Changing a helical minibinder against a fish C-type lectin domain

The target, a C-type lectin domain-containing protein from Percomorphaceae: MKIVLFLCAAFALSSAAEPAEGAAVAQEEHLDRPVEKHPEEVPKPEEEKEPLPAQRQGSCSPGWSKYGSRCFIYVQREATWVDAERYCLRYGANLASIHNPGEYDFIQEVVRGSTGRFPRAWLGGNDAVKDFAWLWSDGSGFYYQHWSFGEPDNGSNNEKCVVMNQSDDYLWGDANCQQRLSFVCGTRPV

The starting minibinder, 91 residues long: NKALKEFKKENKEFEKQFKKLYKEAEKGATPEELFKAGKKLFLRWLPMVLKYRRILAGEPEALKEVKRDANEMSLWINKEYKKTLKKVKSR

Modelled complex:
């Protein structure tokens, strides 16, 4: 049997993750990944010396978006995975873990609302301790997985960190953790 | 649940199509041909999953089964792709 997915070209526009369907039309090659340049380092949150958490008493702090019991924010500054995680930690959050399709769809809308597109961005997953042994940095279980076709592939050596919007299906990939990408912070699931 | 049964039937049919694709690729596909064919089939499978998530949105237990089965299928698709790719490259 020959594979005929391309016969569904209109479906390709609608077959990506739910929030990506409309935006996928505008973005093509490599999802407009930023060139590996030296953007401004992700600074410590400049206005906060005290730990103002992303979430207080079940409410999200200003600037964070609520989905169920969780709060998410897209940070449009580029950083390595570790620097992005440290940024999120200052707010009592982590790089976002994802546990169901609804969370991923919501995070996609947060990113699209900020950028008008679906750029590659860091999520909280890594397999730095053991290849293909994926862990979320917030300590939650790595059960739900939503990889692009062919991912994870540990591509050009040491692709240890999870990115969203890896391909034109707007799903996950693994990338070198030293790349500088924008990122999503999220509070830990309860 | 009729829609859940339909989903499971369609999902199983996709599994058969992936198995056939991977067996045919082992016979003579290049890595590029395998990837393109696999990705095309994957992009047909995803809309089918999304369709049934929408149909079953009001039925929590059935929706849980769709989500679980789709997650397992996605992992299987990529695992078998990687096995097949190794065989194709070693030819």
């Amino acid at each position: 049997m020959k594979i005929v997915l391309f016969l569904c070209a209109a479906f390709a526009l609608s077959s990506a993750a739910e929030p990506a369907e409309g935006a996928a039309v505008a973005q093509e090659e490599h999802l407009d990944r930023p060139v590996e340049k030296h953007p401004e380092e992700v600074p410590k949150p400049e206005e906060e010396k005290e730990p103002l958490p992303a979430q207080r008493q079940g409410s999200c702090s200003p600037g964070w978006s609520k989905y169920g019991s969780r709060c998410f924010i897209y940070v449009q500054r580029e950083a390595t995975w570790v620097d992005a995680e440290r940024y999120c930690l200052r707010y009592g959050a982590n790089l976002a873990s994802i546990h169901n399709p609804g969370e991923y769809d919501f995070i996609q809308e947060v990113v699209r609302g900020s950028t008008g597109r679906f750029p590659r961005a860091w999520l909280g997953g890594n397999d730095a301790v053991k290849d293909f042994a994926w862990l979320w940095s917030d300590g939650s279980g790595f059960y739900y997985q939503h990889w692009s076709f062919g991912e994870p592939d540990n591509g050009s050596n040491n692709e240890k960190c999870v990115v969203m919007n890896q391909s034109d299906d707007y799903l996950w990939g693994d990338a070198n953790c030293q790349q500088r990408l924008s990122f999503v912070c999220g509070t830990r699931p309860v | 649940n009729k829609a859940l049964k339909e989903f499971k039937k369609e999902n199983k049919e996709f599994e058969k199509q992936f198995k056939k694709l991977y067996k045919e690729a082992e016979k003579g596909a290049t890595p590029e041909e395998l990837f393109k064919a696999g990705k095309k089939l994957f992009l047909r499978w995803l809309p089918m999953v999304l369709k049934y998530r929408r149909i079953l949105a009001g039925e929590p237990e059935a929706l849980k089964e769709v989500k679980r089965d789709a997650n397992e299928m996605s992992l299987w698709i990529n695992k078998e792709y990687k096995k097949t790719l190794k065989k194709v490259k070693s030819r």

The site consisted mostly of target loops, spanning Y143 to P152 and S167 to L171, plus a helical patch around P101 and D105. The binder met it with helices 2 and 3. Binder F35, K39, F42, I77 and Y81 gathered around target F149, while binder N71 and N78 hydrogen-bonded to loop backbone. Salt bridges joined binder K39 to target D168 and binder R53 to target D105.

All structures and binding outcomes here were computed, not measured. Each design was made by changing binder residues in the best design so far.

1. L46->S replaced a helix 2 leucine that grazed target H146 and L171. The change was classed as neutral for predicted affinity and was not kept. Serine had no lasting target contact, but the binder shifted and its N78 settled against target F149. The leucine apparently contributed little in this setting.

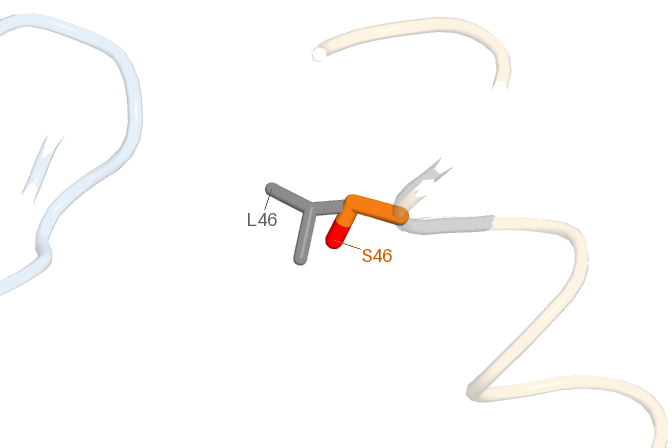
L46->S, with the old binder laid onto the new pose, the old side chain gray and the new one orange; target residues, blue elsewhere, were too distant to draw. Each close-up shows one of several predicted models, with close polar atoms joined by dashes; the description keeps to bonds found in a majority of the models.

2. S74->V changed a helix 3 serine in light contact with target W147. The prediction was that this left the binder holding less tightly, and it was dropped. No reliable pose emerged. Valine is branched and less suited to helices, and it may have been awkward so near the target loop.

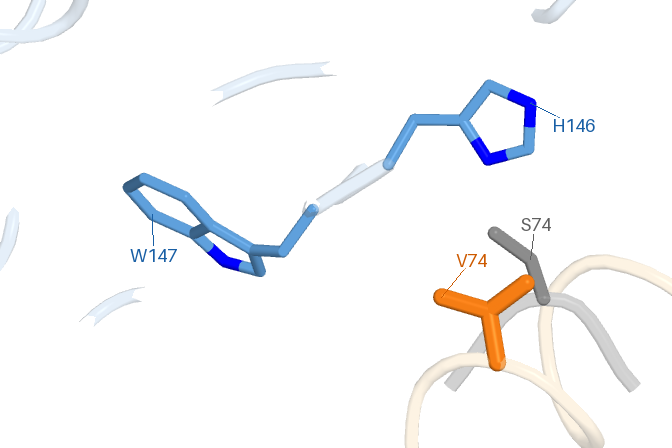
S74->V beside target H146 and W147.

3. K40->R/L43->F altered helix 2, where K40 had no consistent partner and L43 just reached target D169. Predicted engagement of the target waned, and neither change was kept. The complex could not be modelled with confidence. A bulky ring may have suited the acidic loop poorly, but the changes were not tested separately.

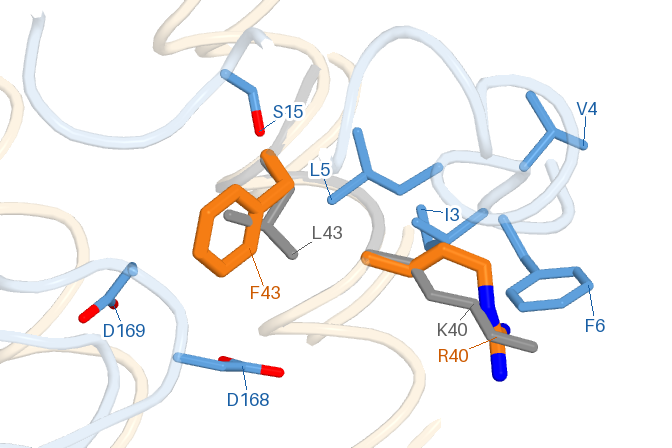
K40->R/L43->F laid onto the earlier pose, with target residues including I3 to F6, D168 and D169.

4. G38->M put a long side chain on a helix 2 glycine that lay just against target F149. The computed verdict was strongly affinity-reducing, so the starting design stayed. There was no trustworthy pose to inspect, but glycine plausibly left room for the target's ring that methionine filled.

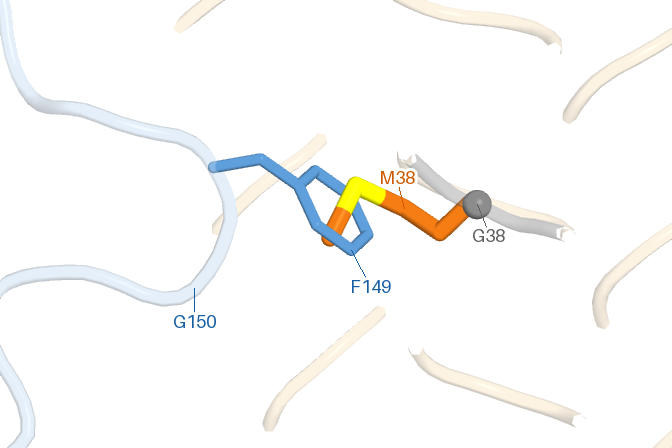
G38->M laid onto the earlier pose, near target F149 and G150.

5. K40->M/P47->Y/L75->T changed two helix 2 residues without stable target contacts, along with a helix 3 leucine resting on target Q145. The variant was predicted to bind far less tightly and was discarded. Its placement was uncertain. Replacing proline could have reshaped helix 2, or threonine could have covered target Q145 poorly.

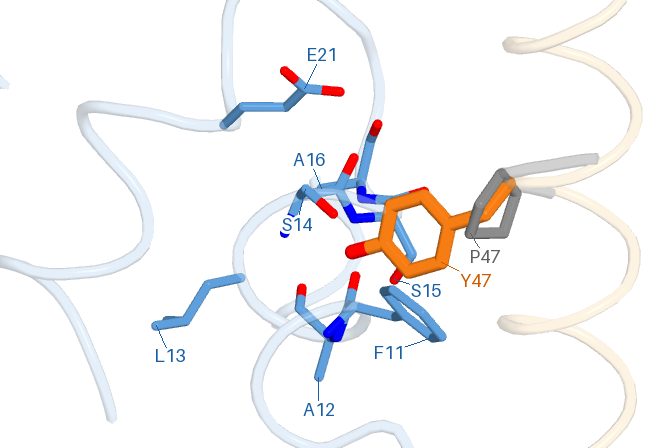
P47->Y laid onto the earlier pose, with target F11 to A16 and E21.

6. F42->M/R44->I/N71->T replaced the ring lying against target F149 and L171, an arginine with no regular target partner, and the amide bonded to the backbone of target Y143 and Q145. Modelled engagement fell sharply, and the set was dropped. No convincing complex resulted. Disturbing hydrophobic packing and backbone bonds together was a plausible cause, though their shares were unknown.

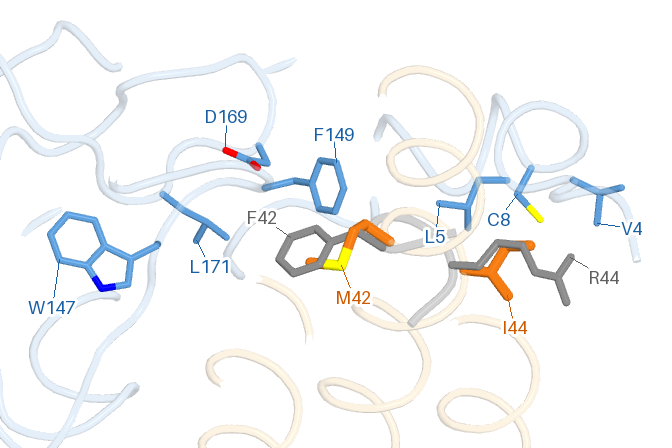
F42->M/R44->I laid onto the earlier pose, with target residues including W147, F149, D169 and L171.

7. A37->L/G38->M/F42->Q altered helix 2, where A37 sat against target I3, G38 brushed target F149, and F42 contacted target F149 and L171. The combination was classed as greatly reducing predicted affinity and was not kept. It gave no dependable pose. G38->M alone had already caused a large loss, so this said little about the other changes.

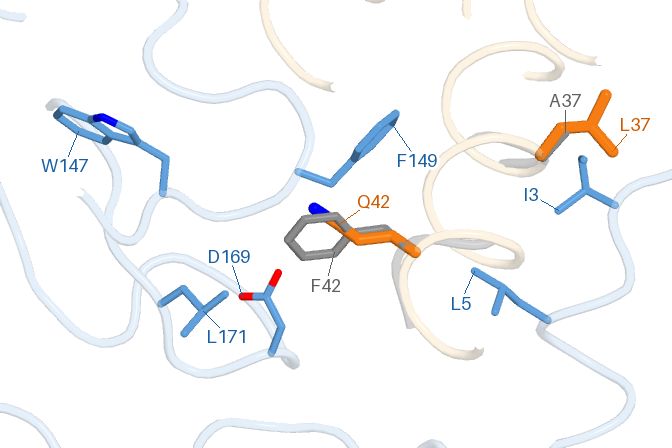
A37->L/F42->Q laid onto the earlier pose, with target residues including I3, F149 and L171.

8. K40->S shortened a helix 2 lysine that made no sustained contact with the target. The binder was expected to hold about as tightly as before, and the lysine stayed. The pose moved, but serine found no partner either, suggesting that this side chain mattered little to the interface.

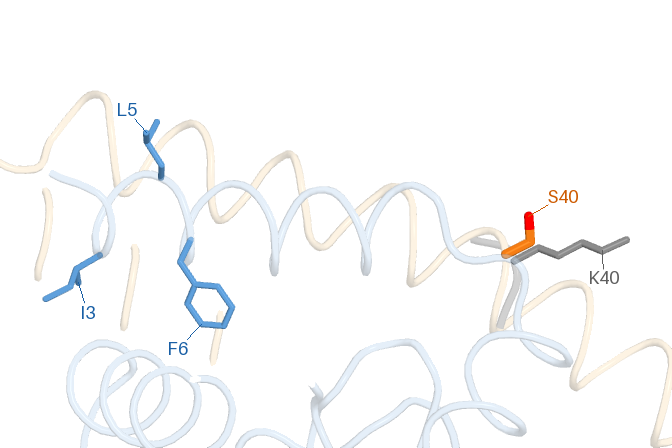
K40->S near target I3, L5 and F6.

9. Q17->Y changed a helix 1 glutamine that skimmed target M1. Predicted engagement persisted essentially unchanged, and the change was not adopted. In a shifted pose, tyrosine grazed target S14 and binder R44 leaned on target F11. These contacts lay outside the main site and seemed to add little.

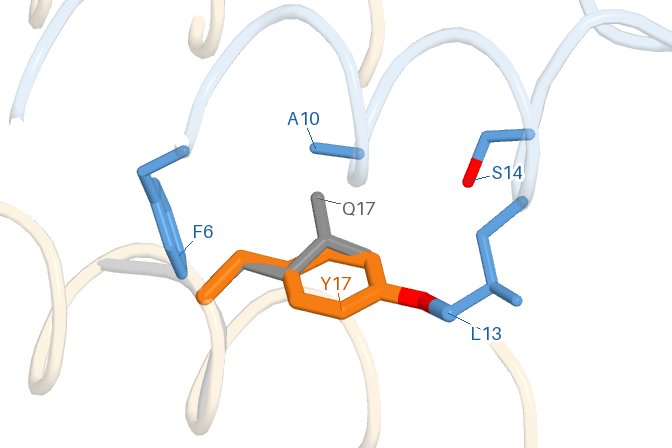
Q17->Y, with the old binder laid onto the new pose, near target F6, A10, L13 and S14.

10. K39->I/P47->H replaced a helix 2 lysine that lay along target F149, hydrogen-bonded to target S167 and paired with target D168, plus a proline with no steady partner. The computed classification was strongly affinity-reducing, and both were dropped. The binder could not be placed reliably. Isoleucine cannot make lysine's polar bonds, which offered one explanation, although losing the proline could also have mattered.

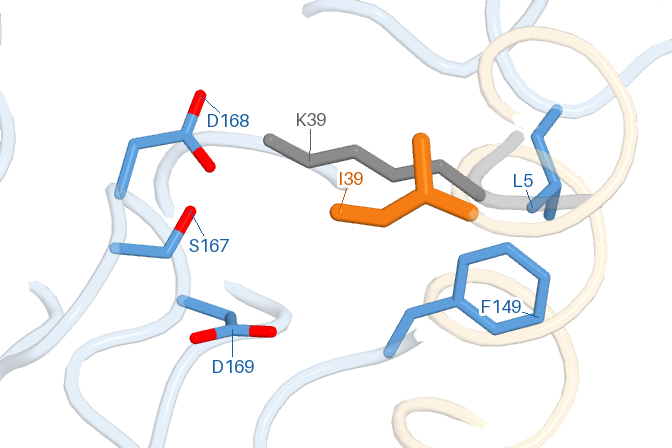
K39->I laid onto the earlier pose, with target L5, F149 and S167 to D169.

11. L41->Q/F42->R made two helix 2 positions polar. L41 had no persistent target contact, whereas F42 nestled against target F149 and L171. The pair left the binder with much weaker predicted binding and was discarded. No credible pose was found. A charge in that hydrophobic patch was probably costly, and glutamine might also have disturbed the binder's own packing.

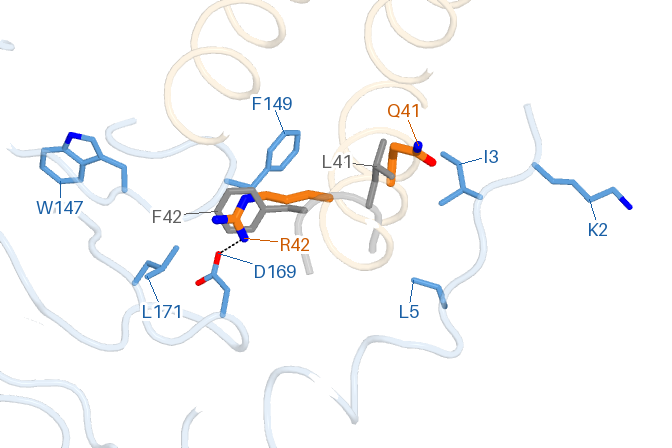
L41->Q/F42->R with target residues including W147, F149, D169 and L171.

12. L43->K/K67->L changed the helix 2 leucine at the edge of target D169 and a helix 3 lysine resting on target P101. Predicted engagement intensified, and this became the best design so far. Binder K43 formed a salt bridge with target D168, while L67 kept the proline contact. As the pose shifted, binder L46 met target L171 and binder N78 met target F149, though binder K39 lost its bond to target S167. Positive charge beside the acidic loop and a nonpolar group against proline both made chemical sense, but neither could be credited alone.

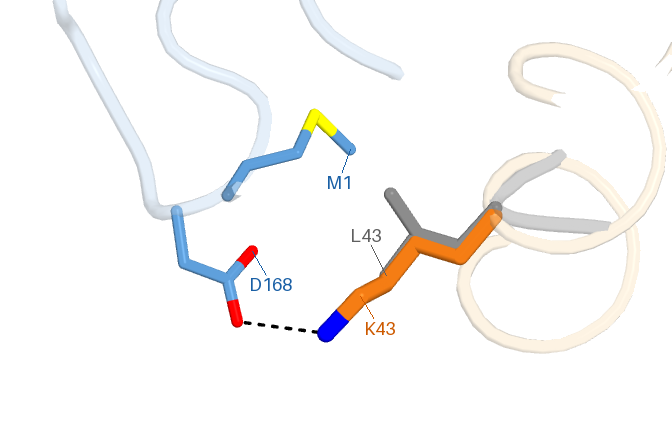
L43->K, with the old binder laid onto the new pose, near target M1 and D168.

13. N71->Q lengthened a helix 3 amide that by then only brushed target Y143, Y144 and Q145. The change was predicted to be affinity-enhancing and was carried forward. Glutamine hydrogen-bonded to the backbone of target Y143 and Q145 and lay against Y144, while binder K39 regained its bond to target S167. The extra methylene probably supplied the reach that asparagine lacked after the binder had moved.

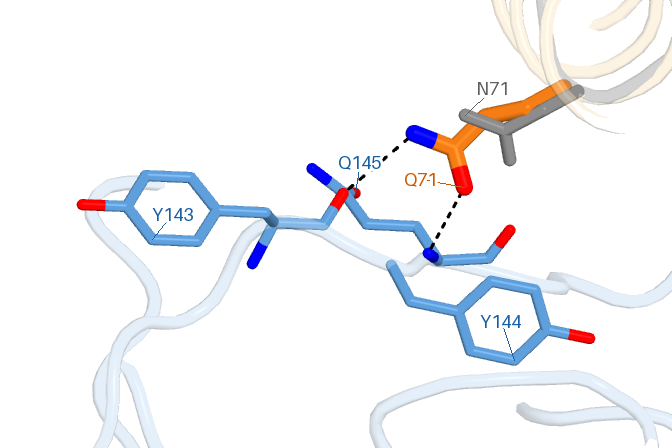
N71->Q with target Y143, Y144 and Q145.

14. Q17->E/L50->R/L67->E made a change in each helix. Q17 had no stable target contact at this stage, L50 grazed target L7, and L67 sat on target P101. The binder was predicted to hold more tightly, and all three were kept. The pose shifted, with E17 still lacking a partner, R50 just reaching target L171 and E67 remaining on target P101. These contacts did not explain the gain.

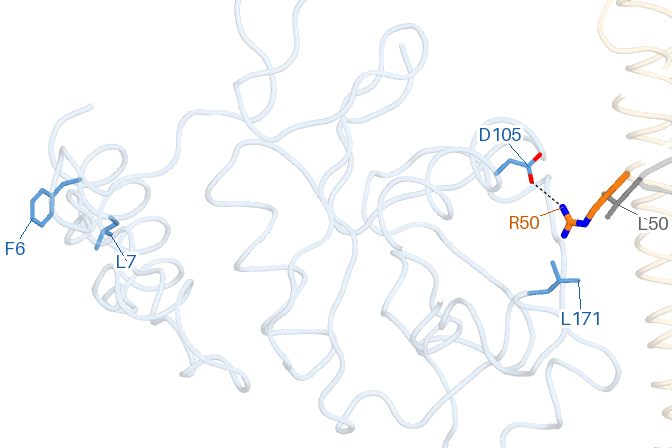
L50->R near target F6, L7, D105 and L171.

15. L75->M/Y81->W changed helix 3, where L75 covered target Q145 and Y81 lay over target F149 and G150. Computed engagement weakened, and the pair was dropped. In the shifted pose, tryptophan kept the tyrosine's partners, but methionine only skimmed target Q145. That looser packing may have been the cost, though the larger ring could also have displaced the helix.

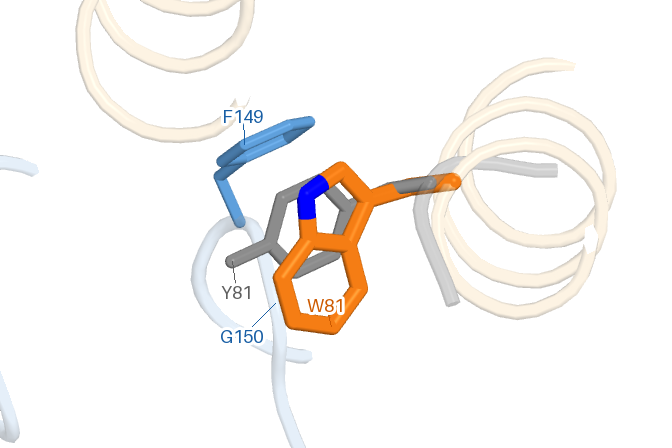
Y81->W with target F149 and G150.

The best overall was design 14, carrying Q17->E/L43->K/L50->R/K67->E/N71->Q relative to the start. Its predicted binding was far better than the starting design's, and its interface was modelled with confidence.

Its sequence: NKALKEFKKENKEFEKEFKKLYKEAEKGATPEELFKAGKKLFKRWLPMVRKYRRILAGEPEALKEVERDAQEMSLWINKEYKKTLKKVKSR

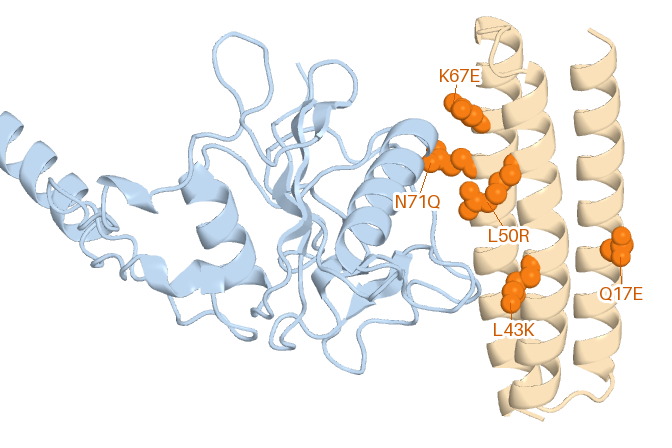
The final complex, with the target pale blue, the binder pale orange and side chains that differ from the start as orange spheres.

The predictions favored a close-fitting, largely hydrophobic pocket for target F149, built from binder F35, F42, I77, Y81 and the stem of K39, with F42 and L46 also covering target L171. Binder position 38 did much better as glycine than as methionine, and position 74 better as serine than as valine. Every design that replaced binder K39, F42, P47 or L75 fared worse, although always alongside other changes.

Around that pocket, the predictions favored lysines at binder positions 39 and 43 facing target D168, and amides able to reach the loop backbone, with Q71 outperforming asparagine and N78 bonding to target S148, G150 and E151. Binder R53 retained its salt bridge to target D105, while position 67 reached target P101 as lysine, leucine or glutamate. The main things to avoid appeared to be crowding target W147 and F149, making the pocket polar, and removing positive charge opposite the acidic loop.